Side-chain swaps in a minibinder against PobR

The surface this binder covers on PobR, a transcriptional regulator from Gammaproteobacteria, is mostly helical and comes in two parts. One is a patch rich in leucine and isoleucine from the N-terminal portion of the chain. The other, from the C-terminal portion, mixes aromatic and aliphatic side chains with polar ones. The binder is a 94-residue protein with four helices. All structures and binding outcomes here come from computational prediction, with nothing measured.

Target sequence: MRRPSVFALPWQADGSEPIWPLIMLIQQEANSHERGSVAAGHALLLALLVRIARLGQPAAMPRAGNPRRSALLGQFRELVDEHFRRHWPLGRYAESLGITPTTLGRICRDELGEPPTAIINERIVREAQRQLAYTELEIKQIAHELGFADSAYFSRFFRKQAGLKPREFRLAFQQALPARP

Starting binder sequence: SAMLITIAIFVIRELQKILEDPDADLKKALKYTKYIYKFIKKAAKEVLSEEDSKEVEEEAKELDKEYEEAGGDLKKKIEIYVEHFQKLLRKVIQ

Predicted complex (target, then binder):
């Protein structure tokens, strides 16, 4: 198995399929001033579709029914939903669940294919996206609402998770989905 | 997920550019759009509740009806898909 290279790749090397480079290629093709590029843009849309299919291919649940682990994951998600703004360390979540951080990590990887920090970060980013999309709060106000002391750090965190800077996301969302009257 | 939302935004924006491009191959664009919608819908259902997933499937059936009613109007068919991508985006970002 080829080991990913963190600094040589144009996409994330976290073991998931990288889709961001494909988005960038489609964007680059769509911004081309060559009128013949429409066919290339459509081919890139197909390539994007293949990448999306690989991300969304559920194959089958990795294994049938582990009700105890599924219940624990549900409890973990509920704790994250309640406490994500507080930026709890993973150990605090594990303690609340009555398990070790190692056990929580193993459960998340086995059942979801992701570390527990990814689940926490996803909840934070989803709320940031909602506030960027549906409010007019300044980026630094959103950062503070989400428990970030440093809005520059929030912006780097958001870009890593969502693929766009916060202001870029807001503008793109407004153009894609105009606000309702 | 956060990346799914970004992808949906990008697809909507690209389709809007295609609608404004006089050189666009609308027939081929529509073919790819149908395929992209199918897969984005599938990915969205994996992050949505069962209730919201049922609504997504009902919207997909409405899309099929609108698509057929548009007949040979390729621009209208792409516009219908844009509207339904926007509905998916709104549902996922909720």
């Amino acid at each position: 198995m080829r080991r990913p290279s963190v600094f040589a790749l144009p996409w994330q090397a976290d073991g998931s399929e990288p889709i961001w480079p494909l988005i960038m290629l489609i964007q680059q093709e769509a911004n081309s001033h060559e009128r013949g590029s429409v066919a290339a843009g459509h081919a890139l849309l197909l390539a994007l579709l293949v990448r999306i299919a690989r991300l969304g291919q559920p194959a089958a649940m990795p294994r049938a029914g582990n009700p105890r682990r599924s219940a624990l994951l549900g409890q973990f998600r509920e704790l994250v939903d309640e406490h994500f703004r507080r930026h709890w360390p993973l150990g605090r979540y594990a303690e609340s669940l009555g398990i070790t951080p190692t056990t929580l990590g193993r459960i998340c990887r086995d059942e979801l294919g992701e570390p527990p920090t990814a689940i926490i970060n996803e909840r934070i980013v989803r709320e940031a996206q909602r506030q960027l999309a549906y409010t007019e709060l300044e980026i630094k106000q959103i950062a503070h609402e989400l428990g970030f002391a440093d809005s520059a750090y929030f912006s780097r965190f958001f870009r890593k998770q969502a693929g766009l800077k916060p202001r870029e996301f807001r503008l793109a969302f407004q153009q894609a989905l105009p606000a309702r009257p | 997920s956060a990346m799914l939302i970004t992808i949906a935004i990008f697809v909507i924006r690209e389709l809007q550019k295609i609608l404004e491009d006089p050189d666009a191959d609308l027939k081929k664009a529509l073919k790819y759009t149908k395929y992209i919608y199918k897969f984005i819908k599938k990915a969205a259902k994996e992050v949505l509740s069962e209730e919201d997933s049922k609504e997504v499937e009902e919207e997909a059936k409405e899309l099929d009806k609108e698509y057929e009613e548009a007949g040979g109007d390729l621009k209208k068919k792409i516009e219908i898909y844009v509207e339904h991508f926007q509905k998916l985006l709104r549902k996922v970002i909720q």

At the start, binder helix 1 spans both parts of the site. Helix 2 lies against target H42, L45, L46, L49, I52 and A53, while helix 4 covers target Y134, F173 and L177. Each mutant is made from the working design, meaning the best so far, and is compared with it.

1. The first mutant combines I7A and R13V in helix 1. Binder I7 rests against target L48 and I52, while R13 lies along target Q175 and A176 and hydrogen bonds to Q175. The pair is computed to be favorable and becomes the working design. A7 retains only the I52 contact, and V13 keeps both neighbours without the hydrogen bond. The binder also shifts, separating its Y32 from target L46 and its I93 from target R130. Smaller side chains may let the helix settle better, though neither swap can be credited alone.

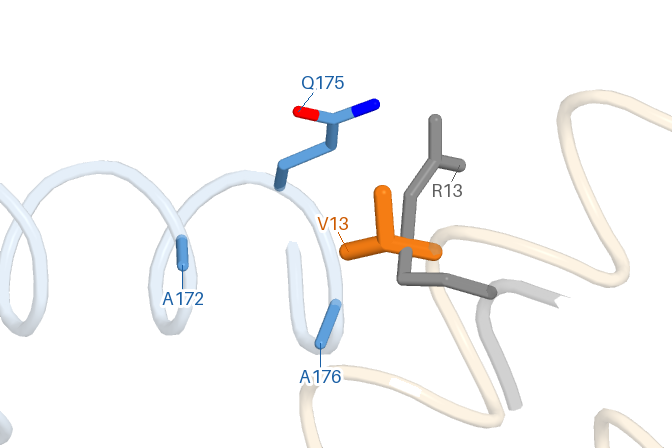
R13V is shown with the old side chain in gray, the new one in orange, and target A172, Q175 and A176 in blue. The close-ups each come from a single predicted structure, whose polar contacts are dashed; only those that persist from model to model count as bonds in the text.

2. L89Q replaces a helix 4 leucine that sits against target F173 and L177. This swap is computed to be strongly unfavorable, so the leucine stays. The mutant cannot be placed reliably on the target, which leaves no new contacts to read. The likely trouble is that a polar amide gives up water on entering a hydrophobic contact and finds no hydrogen bond partner in return.

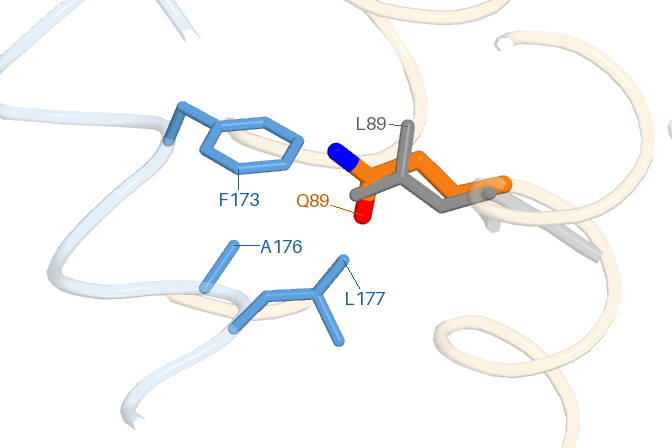
L89Q, with the mutant laid onto the earlier design's pose, beside target F173, A176 and L177.

3. V11I adds one carbon to a helix 1 residue that only grazes target L45. The computed effect is essentially neutral, and the working design keeps valine. Isoleucine does make fuller contact with L45, but that small addition of hydrophobic surface apparently counts for little.

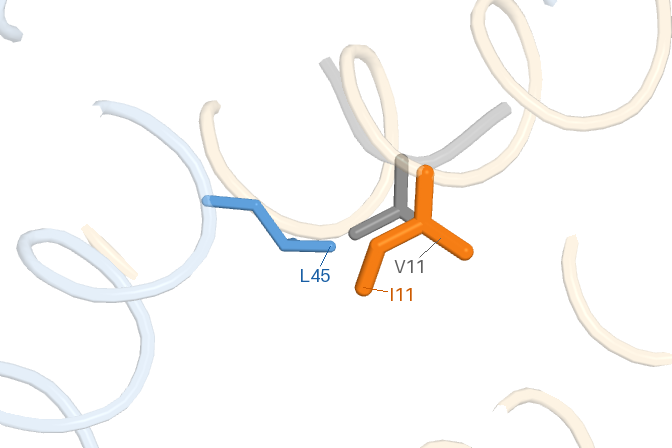
V11I next to target L45.

4. In helix 2, Y32M replaces a tyrosine that now leans on target L25. Methionine is computed to be favorable and is carried forward. It holds the L25 contact and also reaches target H42. A flexible, unbranched side chain probably fits this space more easily than a rigid aromatic ring.

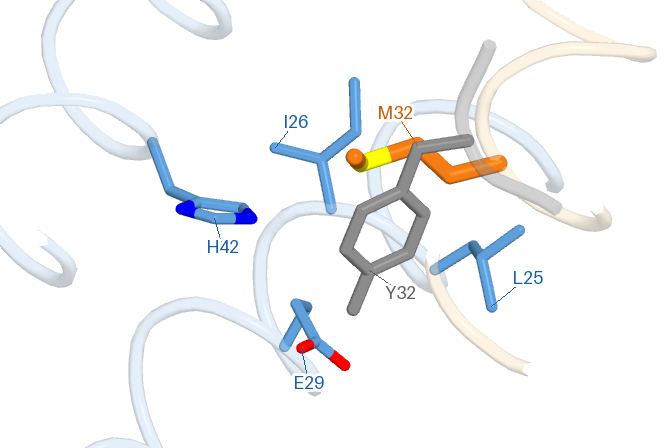
Y32M among target L25, I26, E29 and H42.

5. Further along helix 2, A43V enlarges an alanine that just brushes target I52. The mutant is computed to be unfavorable and is set aside. Valine finds no lasting contact with the target. Elsewhere, binder M3 gains target I19 and binder F10 gains target I23 and I26, while the backbone of binder A2 loses its hydrogen bond to target E122. Valine branches at the beta carbon, which suits helices poorly, so it may pay that cost without reaching anything useful.

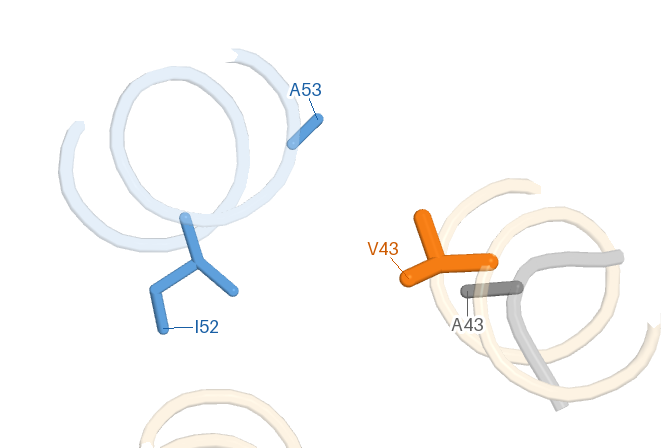
A43V with target I52 and A53.

6. K31Y and M32Y put adjacent tyrosines in helix 2. Binder K31 has no consistent partner on the target, whereas M32 touches target L25 and H42. Together the swaps are computed to be unfavorable, and neither is kept. Y31 meets target P18, but Y32 only skims target P18 and P21, and the backbone hydrogen bond from binder S1 to target E122 disappears. Losing the methionine contacts is a plausible cause, consistent with mutant 4, although Y31 may share the blame.

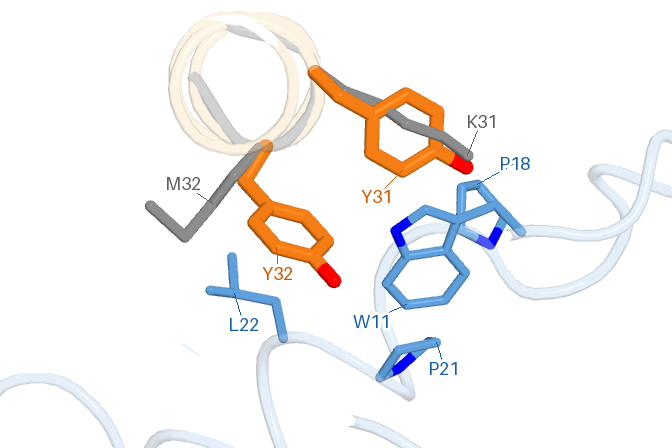
K31Y and M32Y, with the old binder laid onto the new pose, near target W11, P18, P21 and L22.

7. E14H changes a helix 1 glutamate that makes only glancing contact with target G41. The swap is computed to be favorable, and it joins the working design. Histidine nestles among target V38, G41, H42 and L45, hydrogen bonding to the V38 backbone and to H42. Binder F10 also picks up target I23 and I26, and binder K17 bonds to the backbone of target E29. The imidazole seems to suit this partly polar spot because it offers both a flat face for packing and nitrogens for hydrogen bonds.

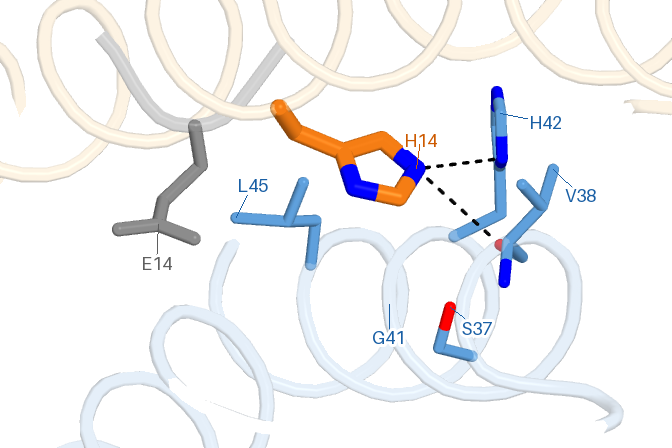
E14H with target S37, V38, G41, H42 and L45.

8. At the binder's N-terminus, S1L replaces a serine in light contact with target E122. Leucine here is computed to be unfavorable, and serine remains. The new side chain lies against target R126, while binder I36 loses touch with target L46. A small polar residue may be a better match for these charged surroundings, and serine is also good at capping the start of a helix.

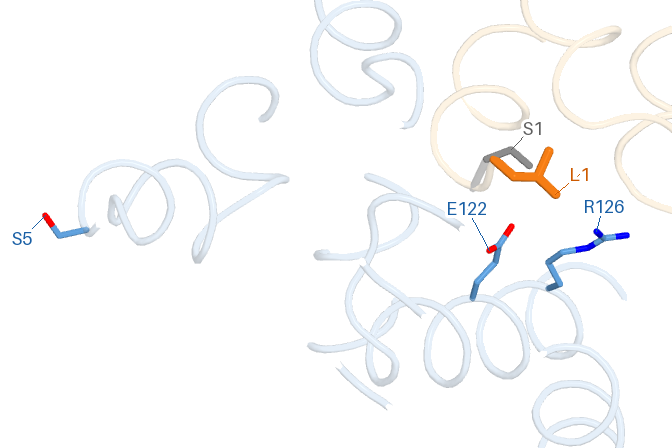
S1L near target S5, E122 and R126.

9. This mutant pairs A2M in helix 1 with T33V in helix 2. Binder A2 tucks against target V125 and A162 and bonds through its backbone to target Q129, while T33 hydrogen bonds to target H42. The combination is computed to be unfavorable and is dropped. M2 keeps V125 and the backbone bond but trades A162 for target E122. V33, lacking a hydroxyl, loses H42, as does binder I36. Crowding at position 2, the missing hydrogen bond, or both could be responsible.

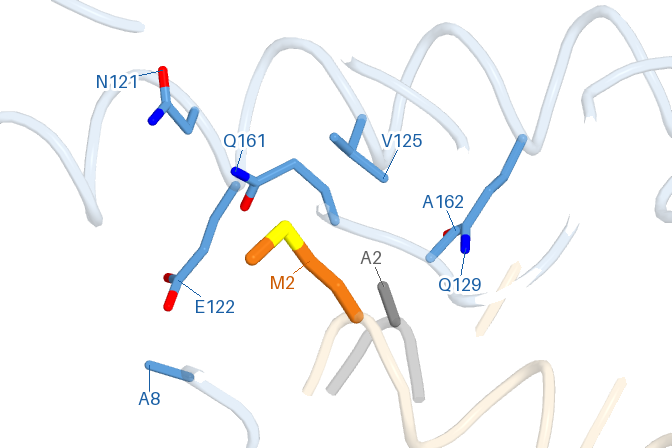
A2M surrounded by target residues including E122, V125, Q129 and A162.

10. A29I alters a helix 2 alanine whose backbone hydrogen bonds to target H42. The larger residue is computed to be unfavorable, leaving the working design unchanged. Isoleucine touches target V38 and H42, but the backbone bond is gone. Its bulk probably holds the main chain away from H42, and the added packing does not seem to compensate.

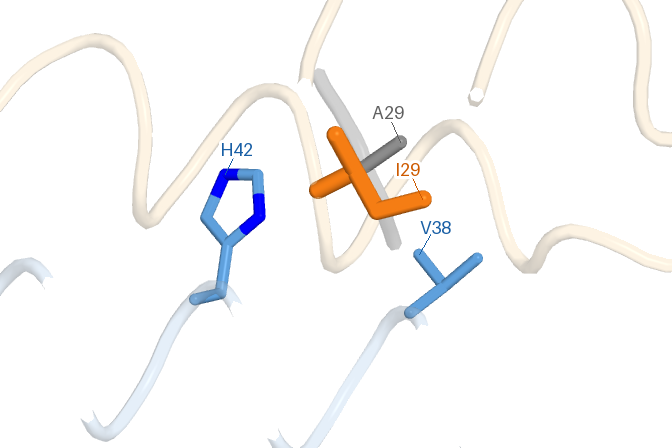
A29I beside target V38 and H42.

11. I9W in helix 1 comes with M32Q in helix 2. Binder I9 sits among target F169, A172 and F173, and M32 rests on target H42. This pair is computed to be strongly unfavorable and is discarded. No trustworthy arrangement of the complex emerges. Tryptophan may be too large for the space isoleucine fills, but the more polar glutamine could contribute too.

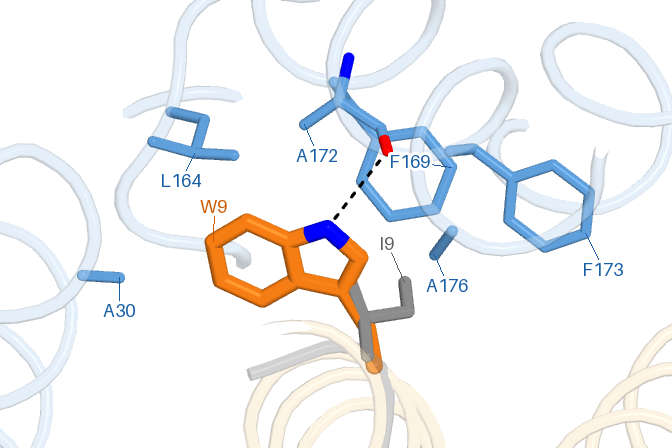
I9W with target A30, L164, F169, A172, F173 and A176.

12. E46L removes a charge from a helix 2 position that has no regular contact with the target. It is computed to be about neutral, and glutamate is retained. Leucine finds no partner either, as one would expect for a position outside the interface.

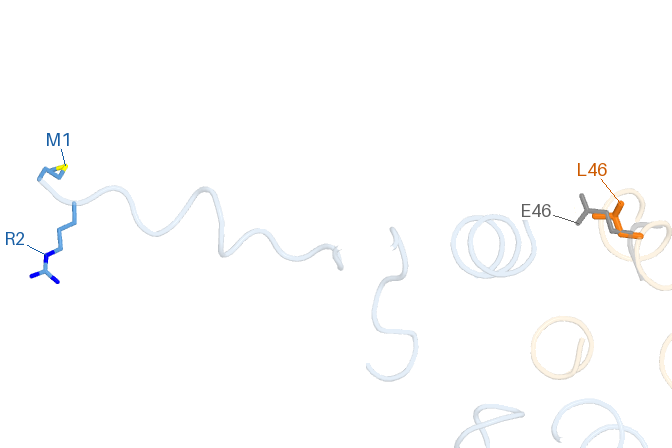
E46L with target M1 and R2.

13. H14Y in helix 1 is combined with E50D in helix 3. Binder H14 contacts target V38, G41, H42 and L45, with hydrogen bonds to the V38 backbone and to H42, while E50 does not engage the target. The mutant is computed to be unfavorable by a wide margin and is rejected. Tyrosine keeps the packing and the V38 bond, and even reaches target A30, but it does not hydrogen bond to H42. Binder A29 and T33 lose their bonds to H42 as well, and binder I36 loses contact with it. The larger ring probably disrupts this whole network. D50 stays clear of the target, though aspartate could weaken its helix.

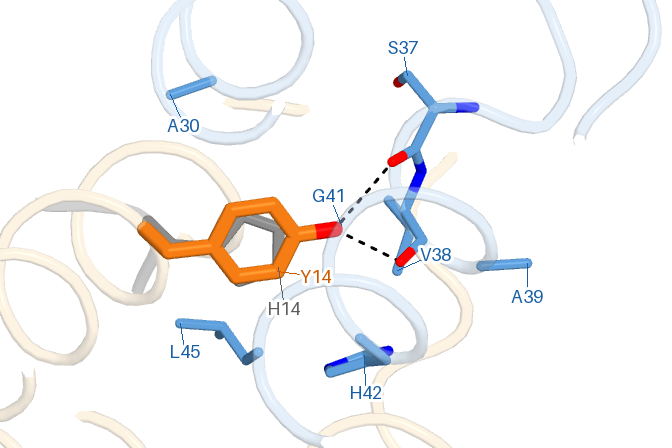
H14Y amid target residues including A30, V38, G41, H42 and L45.

14. A29S in helix 2 is paired with V92L in helix 4. Binder A29 makes its backbone bond to target H42, and V92 has no persistent target contact. The two are computed to be favorable together, and both enter the working design. Serine preserves the bond that isoleucine lost, presumably because it is small, and L92 remains off the interface. New hydrogen bonds join binder Q16 to the backbone of target Q175 and binder K17 to target S37. Contacts at the swapped positions do not explain the gain or show which swap matters.

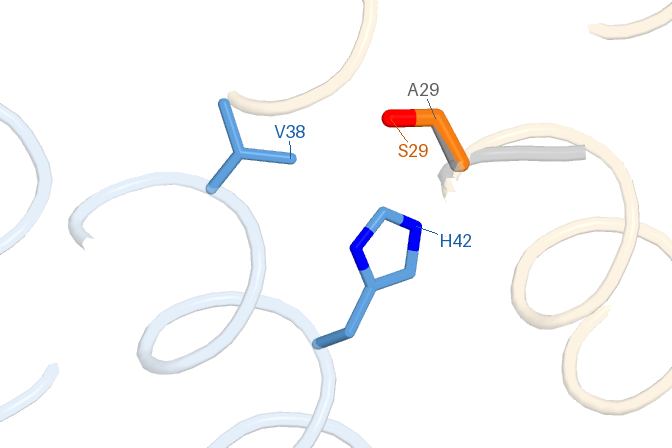
A29S beside target V38 and H42.

15. V13A trims a helix 1 valine lying against target Q175 and A176, while Q94F replaces the binder's C-terminal glutamine, which lightly touches target R126 and R130. The computed outcome is little changed, so neither is adopted. F94 rests on target Y134 and makes a backbone hydrogen bond to R130. A13 no longer reaches the target, binder A7 loses target L48, and binder Q16 loses its bond to target Q175. The gains and losses may simply cancel.

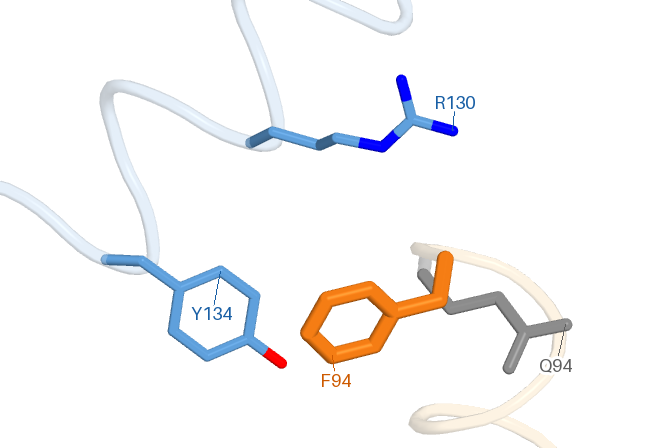
Q94F with target R130 and Y134.

16. A43L lengthens a helix 2 alanine that at this stage has no stable contact with the target. Leucine is computed to be favorable and is kept. It reaches target L49 and A53, and binder F39 also gains A53, although binder I36 loses target L46. The contrast with valine suggests that shape matters as well as hydrophobicity: leucine branches one carbon further out, so it sits comfortably in a helix and can span the gap.

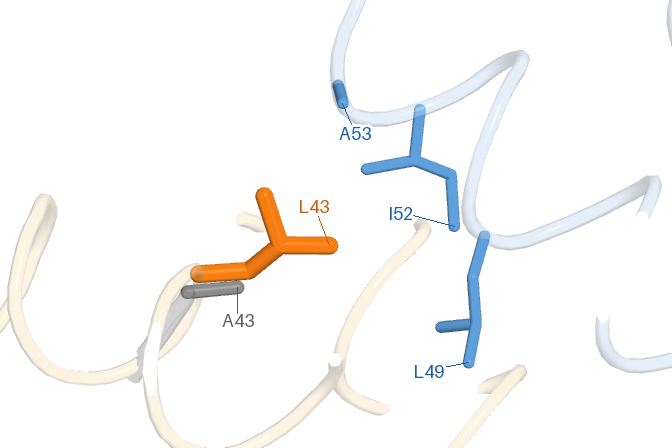
A43L with target L49, I52 and A53.

Mutant 16 is the best design overall, carrying I7A, R13V, E14H, A29S, Y32M, A43L and V92L. Its binding is computed to be far more favorable than that of the starting design, and its interface is predicted with confidence.

Final binder sequence: SAMLITAAIFVIVHLQKILEDPDADLKKSLKMTKYIYKFIKKLAKEVLSEEDSKEVEEEAKELDKEYEEAGGDLKKKIEIYVEHFQKLLRKLIQ

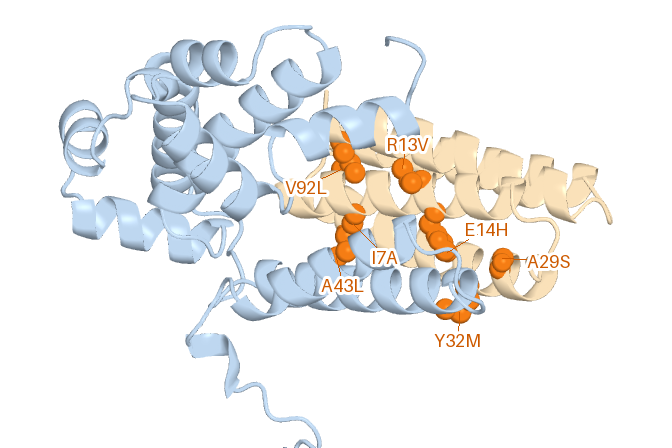
The whole final complex, with the target in pale blue, the binder in pale orange, and side chains that differ from the start as orange spheres.

The predictions favor a binder that covers both parts of the PobR site with well-fitted hydrophobic side chains. On the C-terminal part, binder I5, I9, L89 and I93 together cover target F169, F173 and L177. On the N-terminal part, binder M3 and F10 gather around target I23, while binder F39, I40 and L43 surround target L49. Single swaps support leucine at binder positions 43 and 89, whereas the case for the others rests mainly on modelled contacts.

The predictions also favor an intact hydrogen bond network around target H42, supplied by histidine at binder position 14, a small residue at 29 and threonine at 33, with methionine at 32 alongside. They prefer serine at position 1 and, on the evidence of paired swaps only, compact residues at 2, 7 and 13.

They argue against glutamine at binder position 89, valine at 43, isoleucine at 29 and leucine at 1. Large aromatic rings at 9 and 14 are also suspect, though each is tested only with a second swap. Extra hydrophobic contact alone is a poor guide to predicted binding, especially when it comes at the expense of the hydrogen bonds to target H42.